# Side-chain replacements in a minibinder for a Tetragenococcus halophilus protein

Our target was a nucleotidyltransferase domain-containing protein from Tetragenococcus halophilus, possibly just one domain of it. The site combined an accessible β-strand, neighboring helices and a loop rich in aromatic residues.

Target sequence: MYYQSLIDKFSAKCKEVFNSHLAGVYLHGSMAMNCFNSEKSDIDLIIIVENNITNSQKIKFMDDVMKLNEQGPVKGMEFSIVQRKYCHPFVYPTPFELHFSQMHVKQYKHNPIKYIENITSGALI

Starting binder, 87 residues: NDEEEIREELIRFLRRLQRKFGVDVPPFLLAYIEPVEPDGDDDYDEYASFLSFLFLMRYLARNGVDEDDIEEIVEEMRRLERLLRRR

Here is the predicted structure of the unmutated complex.
Amino acid sequence: MYYQSLIDKFSAKCKEVFNSHLAGVYLHGSMAMNCFNSEKSDIDLIIIVENNITNSQKIKFMDDVMKLNEQGPVKGMEFSIVQRKYCHPFVYPTPFELHFSQMHVKQYKHNPIKYIENITSGALI
Amino acid sequence: NDEEEIREELIRFLRRLQRKFGVDVPPFLLAYIEPVEPDGDDDYDEYASFLSFLFLMRYLARNGVDEDDIEEIVEEMRRLERLLRRR
């Protein structure tokens, strides 16, 4: 699969930063459906964690992923971090600990702390 | 087999939504979820339905399902999830 090395590195960073609190890393979207298009598709990932994560973990993970994102498709990488308790039973809107996509690159680079503060109260809708 | 039963339950669920709310739900919204590093079947099953339900809810909300109906649909999804996890 194209980008397999990038996805493997992403998973390794999840393990490094979230350690024993990491419940899983999942690929979804066009790549999981085997209809990936490098010009029009991003790489879509969901990270499940056992508990809330700290701002220090969020910044560490964002810094690592920003480097990985430079190796991604034009549309970049997109991910959300969700606590296990919101997955079962299903909760909607689904709160996330962190969310990122290519459209957020400039916001994060400009002010990482403000980005983390703004995104922390979000939910997947 | 279990996969066929799960598919049949999901199809019946989508038909109920279509009849009750008049929304034509594309089957591709039952998105594929692939673990990057598999860690066991139980973890895979638990999270496989989560994204499917999330993307289905996003579709329904964008197609005119109001907040009162959202709560009802979420309860139906939770019921379906409990049914699908029983073996």
């Amino acid at each position: 699969m194209y980008y397999q090395s990038l996805i493997d590195k992403f998973s390794a960073k999840c393990k490094e930063v979230f350690n024993s609190h990491l419940a899983g890393v999942y690929l979804h979207g066009s790549m999981a459906m085997n209809c990936f298009n490098s010009e029009k598709s991003d790489i879509d990932l969901i990270i499940i964690v056992e508990n809330n994560i700290t701002n220090s973990q969020k910044i560490k993970f964002m810094d690592d992923v920003m480097k990985l994102n430079e190796q991604g498709p034009v549309k970049g990488m997109e991910f959300s971090i969700v606590q296990r308790k919101y997955c079962h039973p299903f909760v909607y809107p689904t709160p996330f600990e962190l969310h990122f996509s290519q459209m957020h690159v400039k916001q994060y680079k400009h002010n990482p702390i403000k980005y983390i503060e703004n995104i922390t109260s979000g939910a997947l809708i | 087999n279990d996969e066929e039963e799960i598919r049949e339950e999901l199809i019946r669920f989508l038909r109920r939504l279509q009849r009750k709310f008049g929304v034509d739900v594309p089957p591709f919204l039952l998105a594929y979820i692939e673990p990057v590093e598999p860690d066991g079947d139980d973890d895979y099953d638990e999270y496989a339905s989560f994204l499917s339900f999330l993307f289905l809810m996003r579709y329904l909300a964008r197609n005119g399902v109001d907040e009162d109906d959202i709560e009802e649909i979420v309860e139906e999804m939770r019921r379906l999830e409990r049914l699908l996890r029983r073996r």

At the outset, a short binder strand paired with the target's backbone at Val25 and Leu27, while the binder's second and third helices met the target loop running from His88 to Thr94. Each mutant was compared with its parent, the best design up to that point. All the structures and binding effects we will discuss were computed with a model, and none was measured.

## Y47K

We began with Y47K, which was predicted to destabilize the complex. In the binder's second helix, Tyr47 had rested against the target's Tyr26, Ile48, Arg84 and Cys87. Lysine made hydrogen bonds to target Tyr26 and the Ala23 backbone, but brought a positive charge near Arg84. Repulsion probably outweighed the new bonds, and the starting design remained the parent.

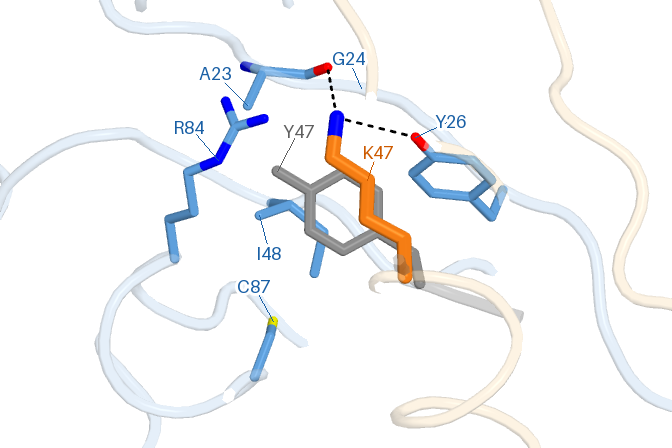
Y47K, with the old side chain in gray, the new one in orange, and target residues including Tyr26 and Arg84 in blue. Only one of the repeated predictions is pictured each time, with dashes for its possible hydrogen bonds; the text follows the consensus of the predictions, so the two can differ.

## F28H, V36I and M57Y

With F28H, V36I and M57Y, predicted affinity was lower. The binder's His28 leaned on target Met33, and Ile36 preserved valine's strand contacts. In the second helix, Tyr57 reached target Tyr92 but lost methionine's contact with Phe90. That loss may have mattered, although the three replacements could not be separated. None was kept.

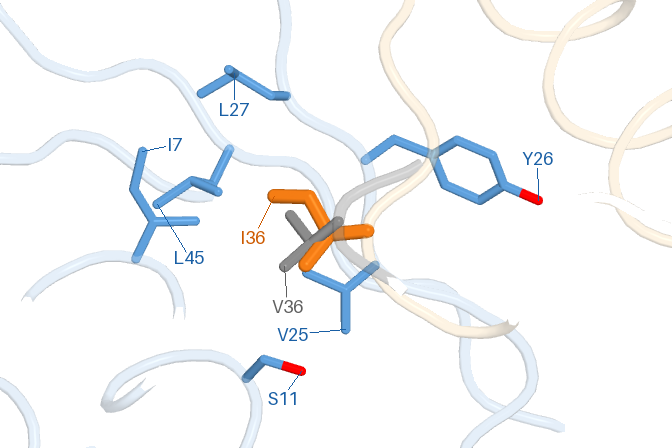
V36I beside target Ile7, Val25 and Leu27.

## E34Y, A61M and E81L

The calculation strongly disfavored E34Y, A61M and E81L together. In the parent, Glu34 had paired with the backbone of target Leu27, Ala61 had grazed target Tyr92, and Glu81 had hydrogen-bonded to target His88. The mutant could not be placed reliably, leaving no new contacts to interpret, and it was dropped.

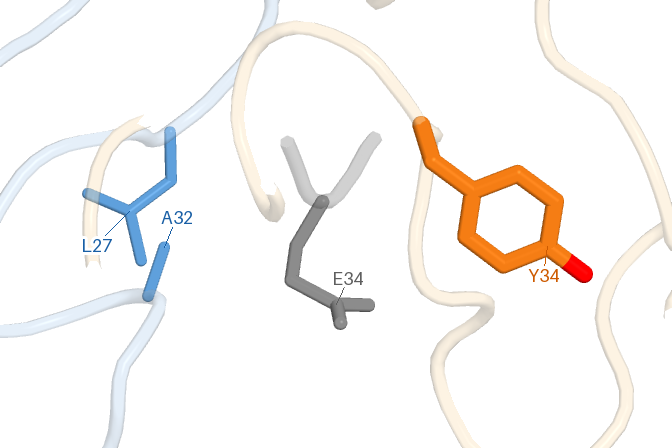
E34Y, laid onto the parent's pose, near target Leu27 and Ala32.

## E46P, F55Y and R58V

Next came E46P, F55Y and R58V, jointly predicted to be harmful. These second-helix positions had supplied, respectively, a salt bridge to target Arg84, contact with His28 and a hydrogen bond to the Ile125 backbone. Proline and valine both tend to suit helices poorly, but the mutant's pose was too uncertain to confirm a cause. The parent stayed.

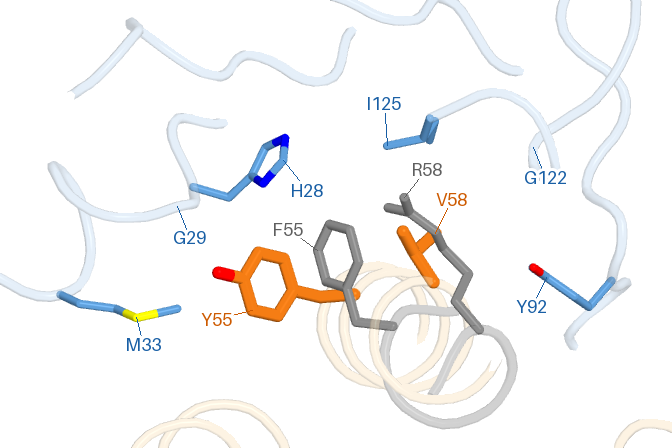
F55Y and R58V with target His28, Met33, Tyr92 and Ile125.

## E81Q

The single replacement E81Q was predicted to stabilize the complex. From the binder's third helix, glutamate had engaged target His88. Glutamine kept that neighbor, added contact with Phe90, and hydrogen-bonded to the target backbone at Cys87 and Phe90. The likely reason is that an amide can donate hydrogen bonds to backbone carbonyls, which a carboxylate cannot. This mutant became the parent.

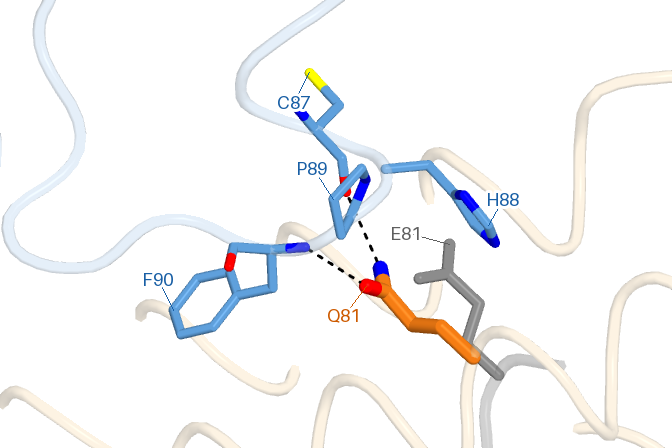
E81Q beside target Cys87, His88, Pro89 and Phe90.

## V36K and A61L

The pair V36K and A61L left predicted affinity about the same. Binder Lys36 gave up valine's contacts with target Ile7 and Val25, and strand pairing was lost as the pose shifted. Meanwhile, binder Leu61 settled against target Tyr92, and the second helix gained contacts with target His28. Gains and losses may have cancelled, and the parent was retained.

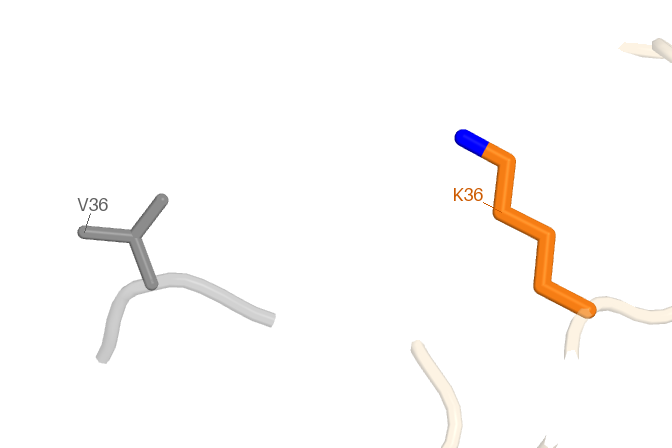
V36K, with the old binder laid onto the new pose and no target residue close enough to draw.

## Y47A, A61K and E67Q

Predicted affinity was higher with Y47A, A61K and E67Q. Binder Ala47 still touched target Tyr26, though no longer Ile48 or Cys87. Binder Lys61 lay against target Tyr92, which alanine had hardly reached, while Gln67 had no lasting partner. Lysine's long hydrocarbon stem can suit an aromatic ring, but no replacement here was tested alone. All three were carried forward.

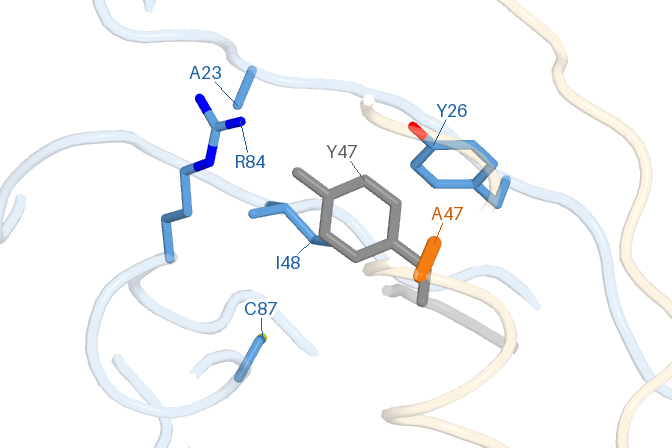
Y47A among target Tyr26, Ile48, Arg84 and Cys87.

## L54T and Q81R

Together, L54T and Q81R were predicted to destabilize the complex greatly. The parent's Leu54 had contacted target Tyr92 and Leu124, and its Gln81 had bonded to the target backbone. Threonine may have been too short and polar, or arginine too long, but no dependable pose emerged to tell us. Neither was kept.

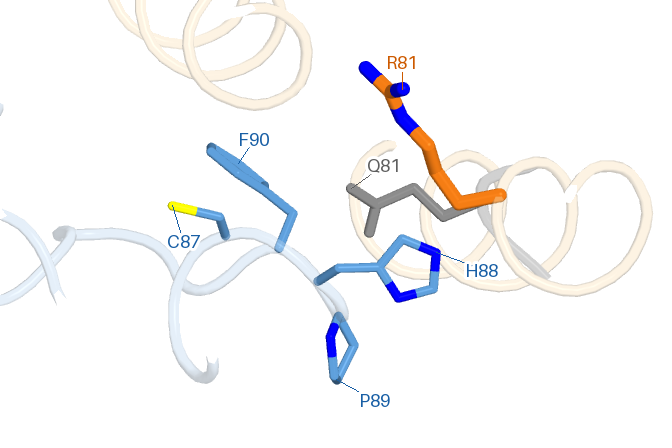
Q81R, laid onto the parent's pose, with target Cys87 through Phe90.

## E37Q, L51A and R85W

The mutant carrying E37Q, L51A and R85W was heavily disfavored by the calculation. On the binder strand, Glu37 had formed a salt bridge with target Lys15 and a backbone hydrogen bond with Val25; glutamine held neither. Binder Ala51 lost leucine's contact with target His28, Trp85 bonded to target His88 only through its backbone, and the pose shifted. Any of these could have contributed, and the mutant was discarded.

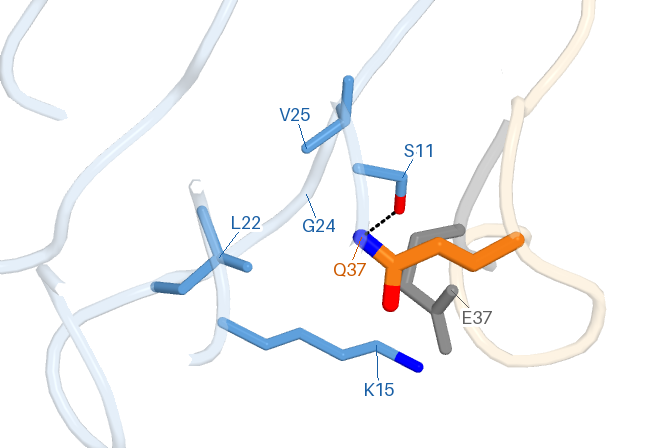
E37Q near target Lys15, Leu22, Gly24 and Val25.

## Y32E, I33L and E37S

After Y32E, I33L and E37S, predicted affinity was far lower. In the binder loop, Glu32 kept target Met33 but lost Ala32, while Leu33 added target His28 to its Tyr26 contact. Binder Ser37 hydrogen-bonded to target Lys15, yet lacked both the salt bridge and the pairing with Val25. That suggested a loosened strand end. The parent was unchanged.

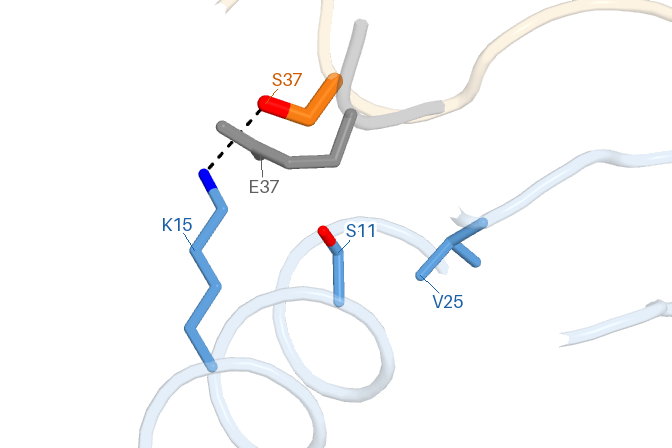
E37S with target Ser11, Lys15 and Val25.

## Y32F, E37Q and A47Q

The combination of Y32F, E37Q and A47Q was predicted to be harmful. Binder Phe32 lost touch with target Ala32, and Gln37 again failed to hold glutamate's partners. Binder Gln47 gained a hydrogen bond to target Tyr26 and contact with Ile48, but nearby binder Asp43 lost its salt bridge to target Arg84. The gains apparently fell short, and nothing was carried forward.

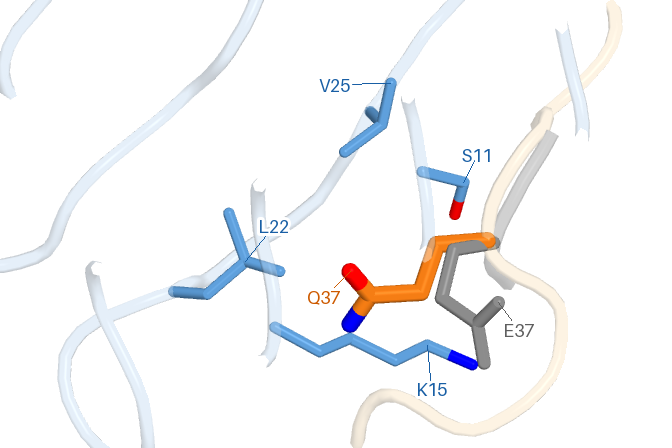
E37Q beside target Ser11, Lys15, Leu22 and Val25.

## R58K and Q81L

For R58K with Q81L, the calculation predicted a large destabilization. Binder Lys58 still touched target Ile125, but without arginine's hydrogen bond to its backbone. Binder Leu81, with no polar side-chain group, lost glutamine's bonds and only brushed target Phe90. Both replacements thus removed bonds to the target backbone, a plausible source of the penalty, and both were dropped.

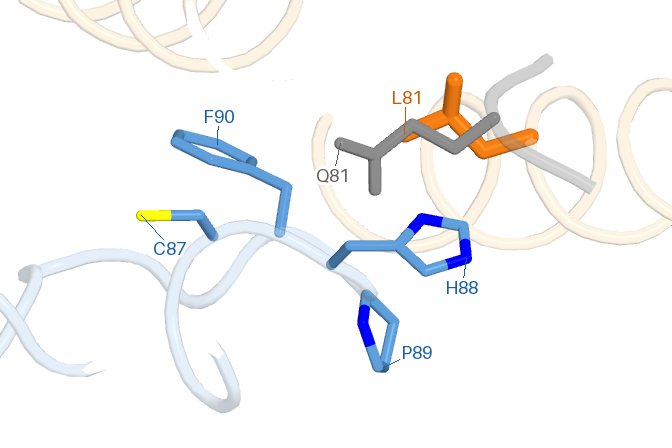
Q81L facing target Cys87, His88, Pro89 and Phe90.

## Y44E, K61E and M77L

The calculation disfavored Y44E, K61E and M77L. Binder position 44 remained marginal, Glu61 added a hydrogen bond to target Tyr92, and Leu77 met target Phe90 as methionine had. The backbone of binder Gln81 lost its bond to target His88, but overall the contacts offered no clear explanation. The parent stood.

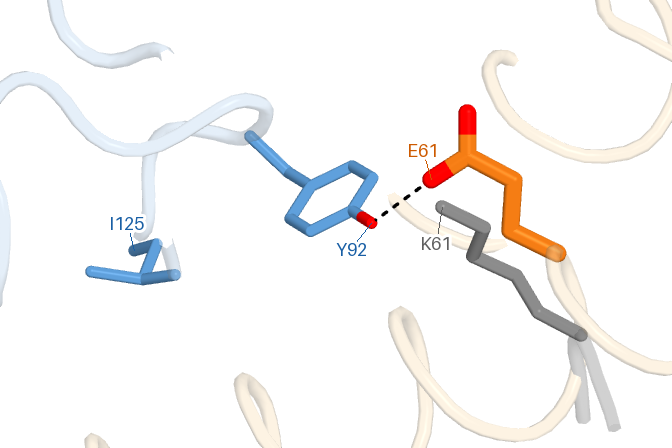
K61E near target Tyr92 and Ile125.

## Y32S, V36A and E46D

Three shorter side chains, from Y32S, V36A and E46D, gave lower predicted affinity. Binder Ser32 let go of target Ala32 and Met33, and binder Ala36 left the hydrophobic patch around target Ile7 and Val25. Binder Asp46 lacked the salt bridge to target Arg84. The pose shifted and strand pairing was lost, perhaps without enough compensation elsewhere. This mutant was set aside.

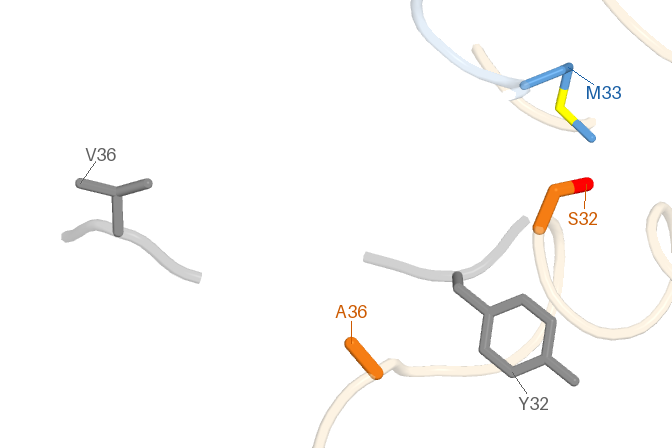
V36A and Y32S with target Met33, the old binder laid onto the new pose.

## P38S and V74I

The replacements P38S and V74I were together predicted to be helpful. In the loop after the binder strand, proline had made no persistent contact, whereas Ser38 touched target Tyr26 and hydrogen-bonded to it. Binder Ile74, like valine, only skimmed target Phe90 and Tyr92. The serine bond offered a possible explanation, though it was not tested separately. This mutant became the parent.

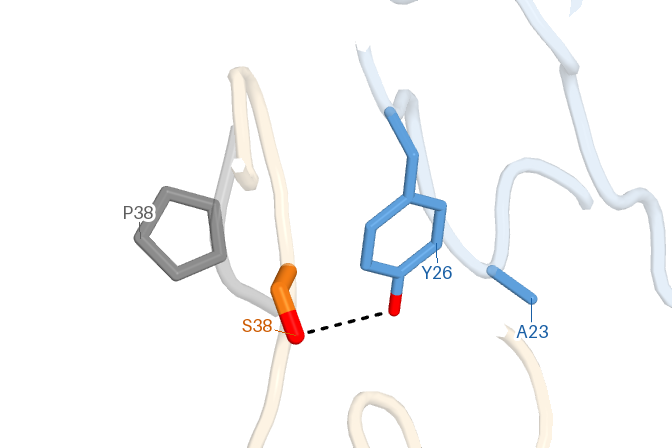
P38S beside target Ala23 and Tyr26.

## Y32Q

On its own, Y32Q was predicted to be harmless, with no clear benefit. Glutamine in this binder loop kept the contact with target Met33 and gave up Ala32. The aromatic ring therefore seemed dispensable here, although the parent kept its tyrosine.

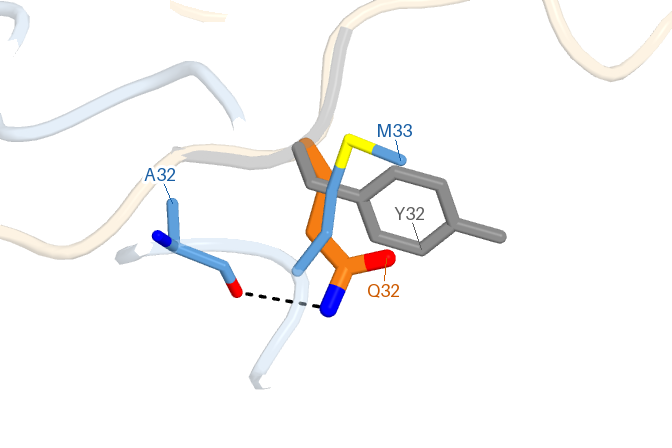
Y32Q next to target Ala32 and Met33.

## E37F, D39E and R58S

Predicted affinity fell sharply with E37F, D39E and R58S. Binder Phe37 lost target Lys15 and Val25, and binder Ser58 no longer reached target Ile125. The binder's Leu54 and Lys61 also came away from target Tyr92. A new hydrogen bond from binder Glu39 to target His88 apparently could not compensate, and the parent remained.

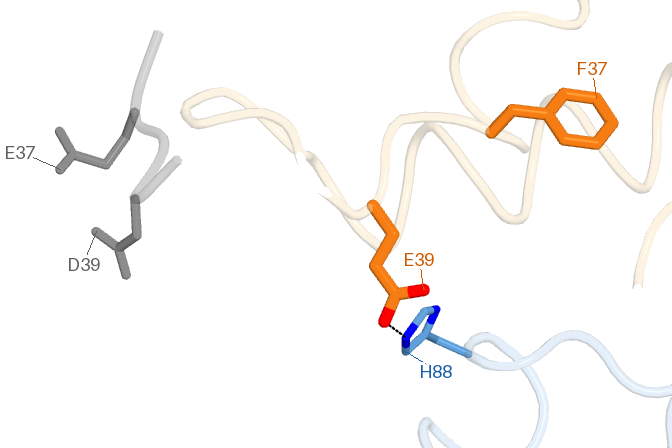
E37F and D39E with target His88, the old binder laid onto the new pose.

## E37H and E46N

The calculation was essentially indifferent to E37H with E46N. The salt bridges to target Lys15 and Arg84 both disappeared from these positions, although binder Asn46 still touched target His88. Binder His37 lay against target Lys15, Leu22 and Val25 and, unlike glutamine, serine or phenylalanine, preserved the backbone bond to Val25. That pairing may therefore have mattered more than charge. The parent was kept.

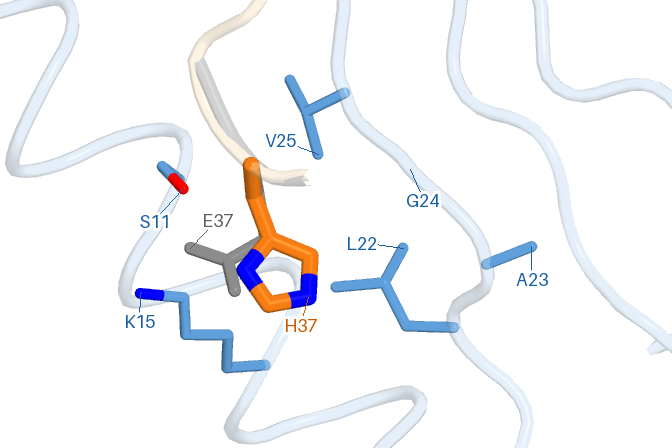
E37H among target Lys15, Leu22 and Val25.

## What this target wanted from a binder

The best design came from the P38S and V74I mutant, which also carried E81Q, Y47A, A61K and E67Q. Its predicted affinity was far higher than the starting design's, and its interface was modelled with confidence.

Final sequence: NDEEEIREELIRFLRRLQRKFGVDVPPFLLAYIEPVESDGDDDYDEAASFLSFLFLMRYLKRNGVDQDDIEEIIEEMRRLQRLLRRR

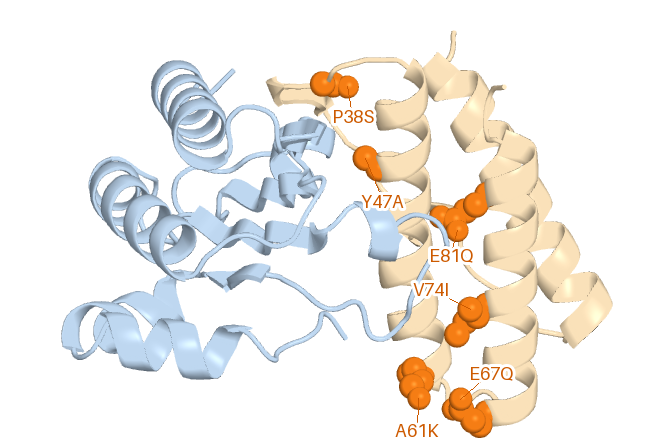
The final complex, with the target in pale blue, the binder in pale orange and side chains that differ from the start as orange spheres.

So what should we take away? The predictions favored a binder that hydrogen-bonded to the target's backbone. The clearest case was the neutral amide of Gln81, beside target Cys87 and Phe90. Binder Arg58 and Arg78 also reached backbone groups, while Glu34, Val36 and Glu37 paired with the target strand. At binder position 37, glutamate or histidine preserved that pairing.

Around those bonds, the favored design covered target Phe90 and Tyr92 with hydrophobic side chains from Phe50, Phe53, Leu54, Met57 and Met77, joined by Lys61. It met target Tyr26 with a small Ala47 and a hydrogen-bonding Ser38. Binder position 32 tolerated glutamine, and the salt bridge from position 46 appeared optional.

The calculations argued against lysine at binder position 47, near target Arg84. They also disfavored every mutant that replaced Arg58, shortened Leu51 or Leu54, put leucine or arginine at 81, or put glutamine, serine or phenylalanine at 37. Those replacements always came with others, so their individual costs remained uncertain.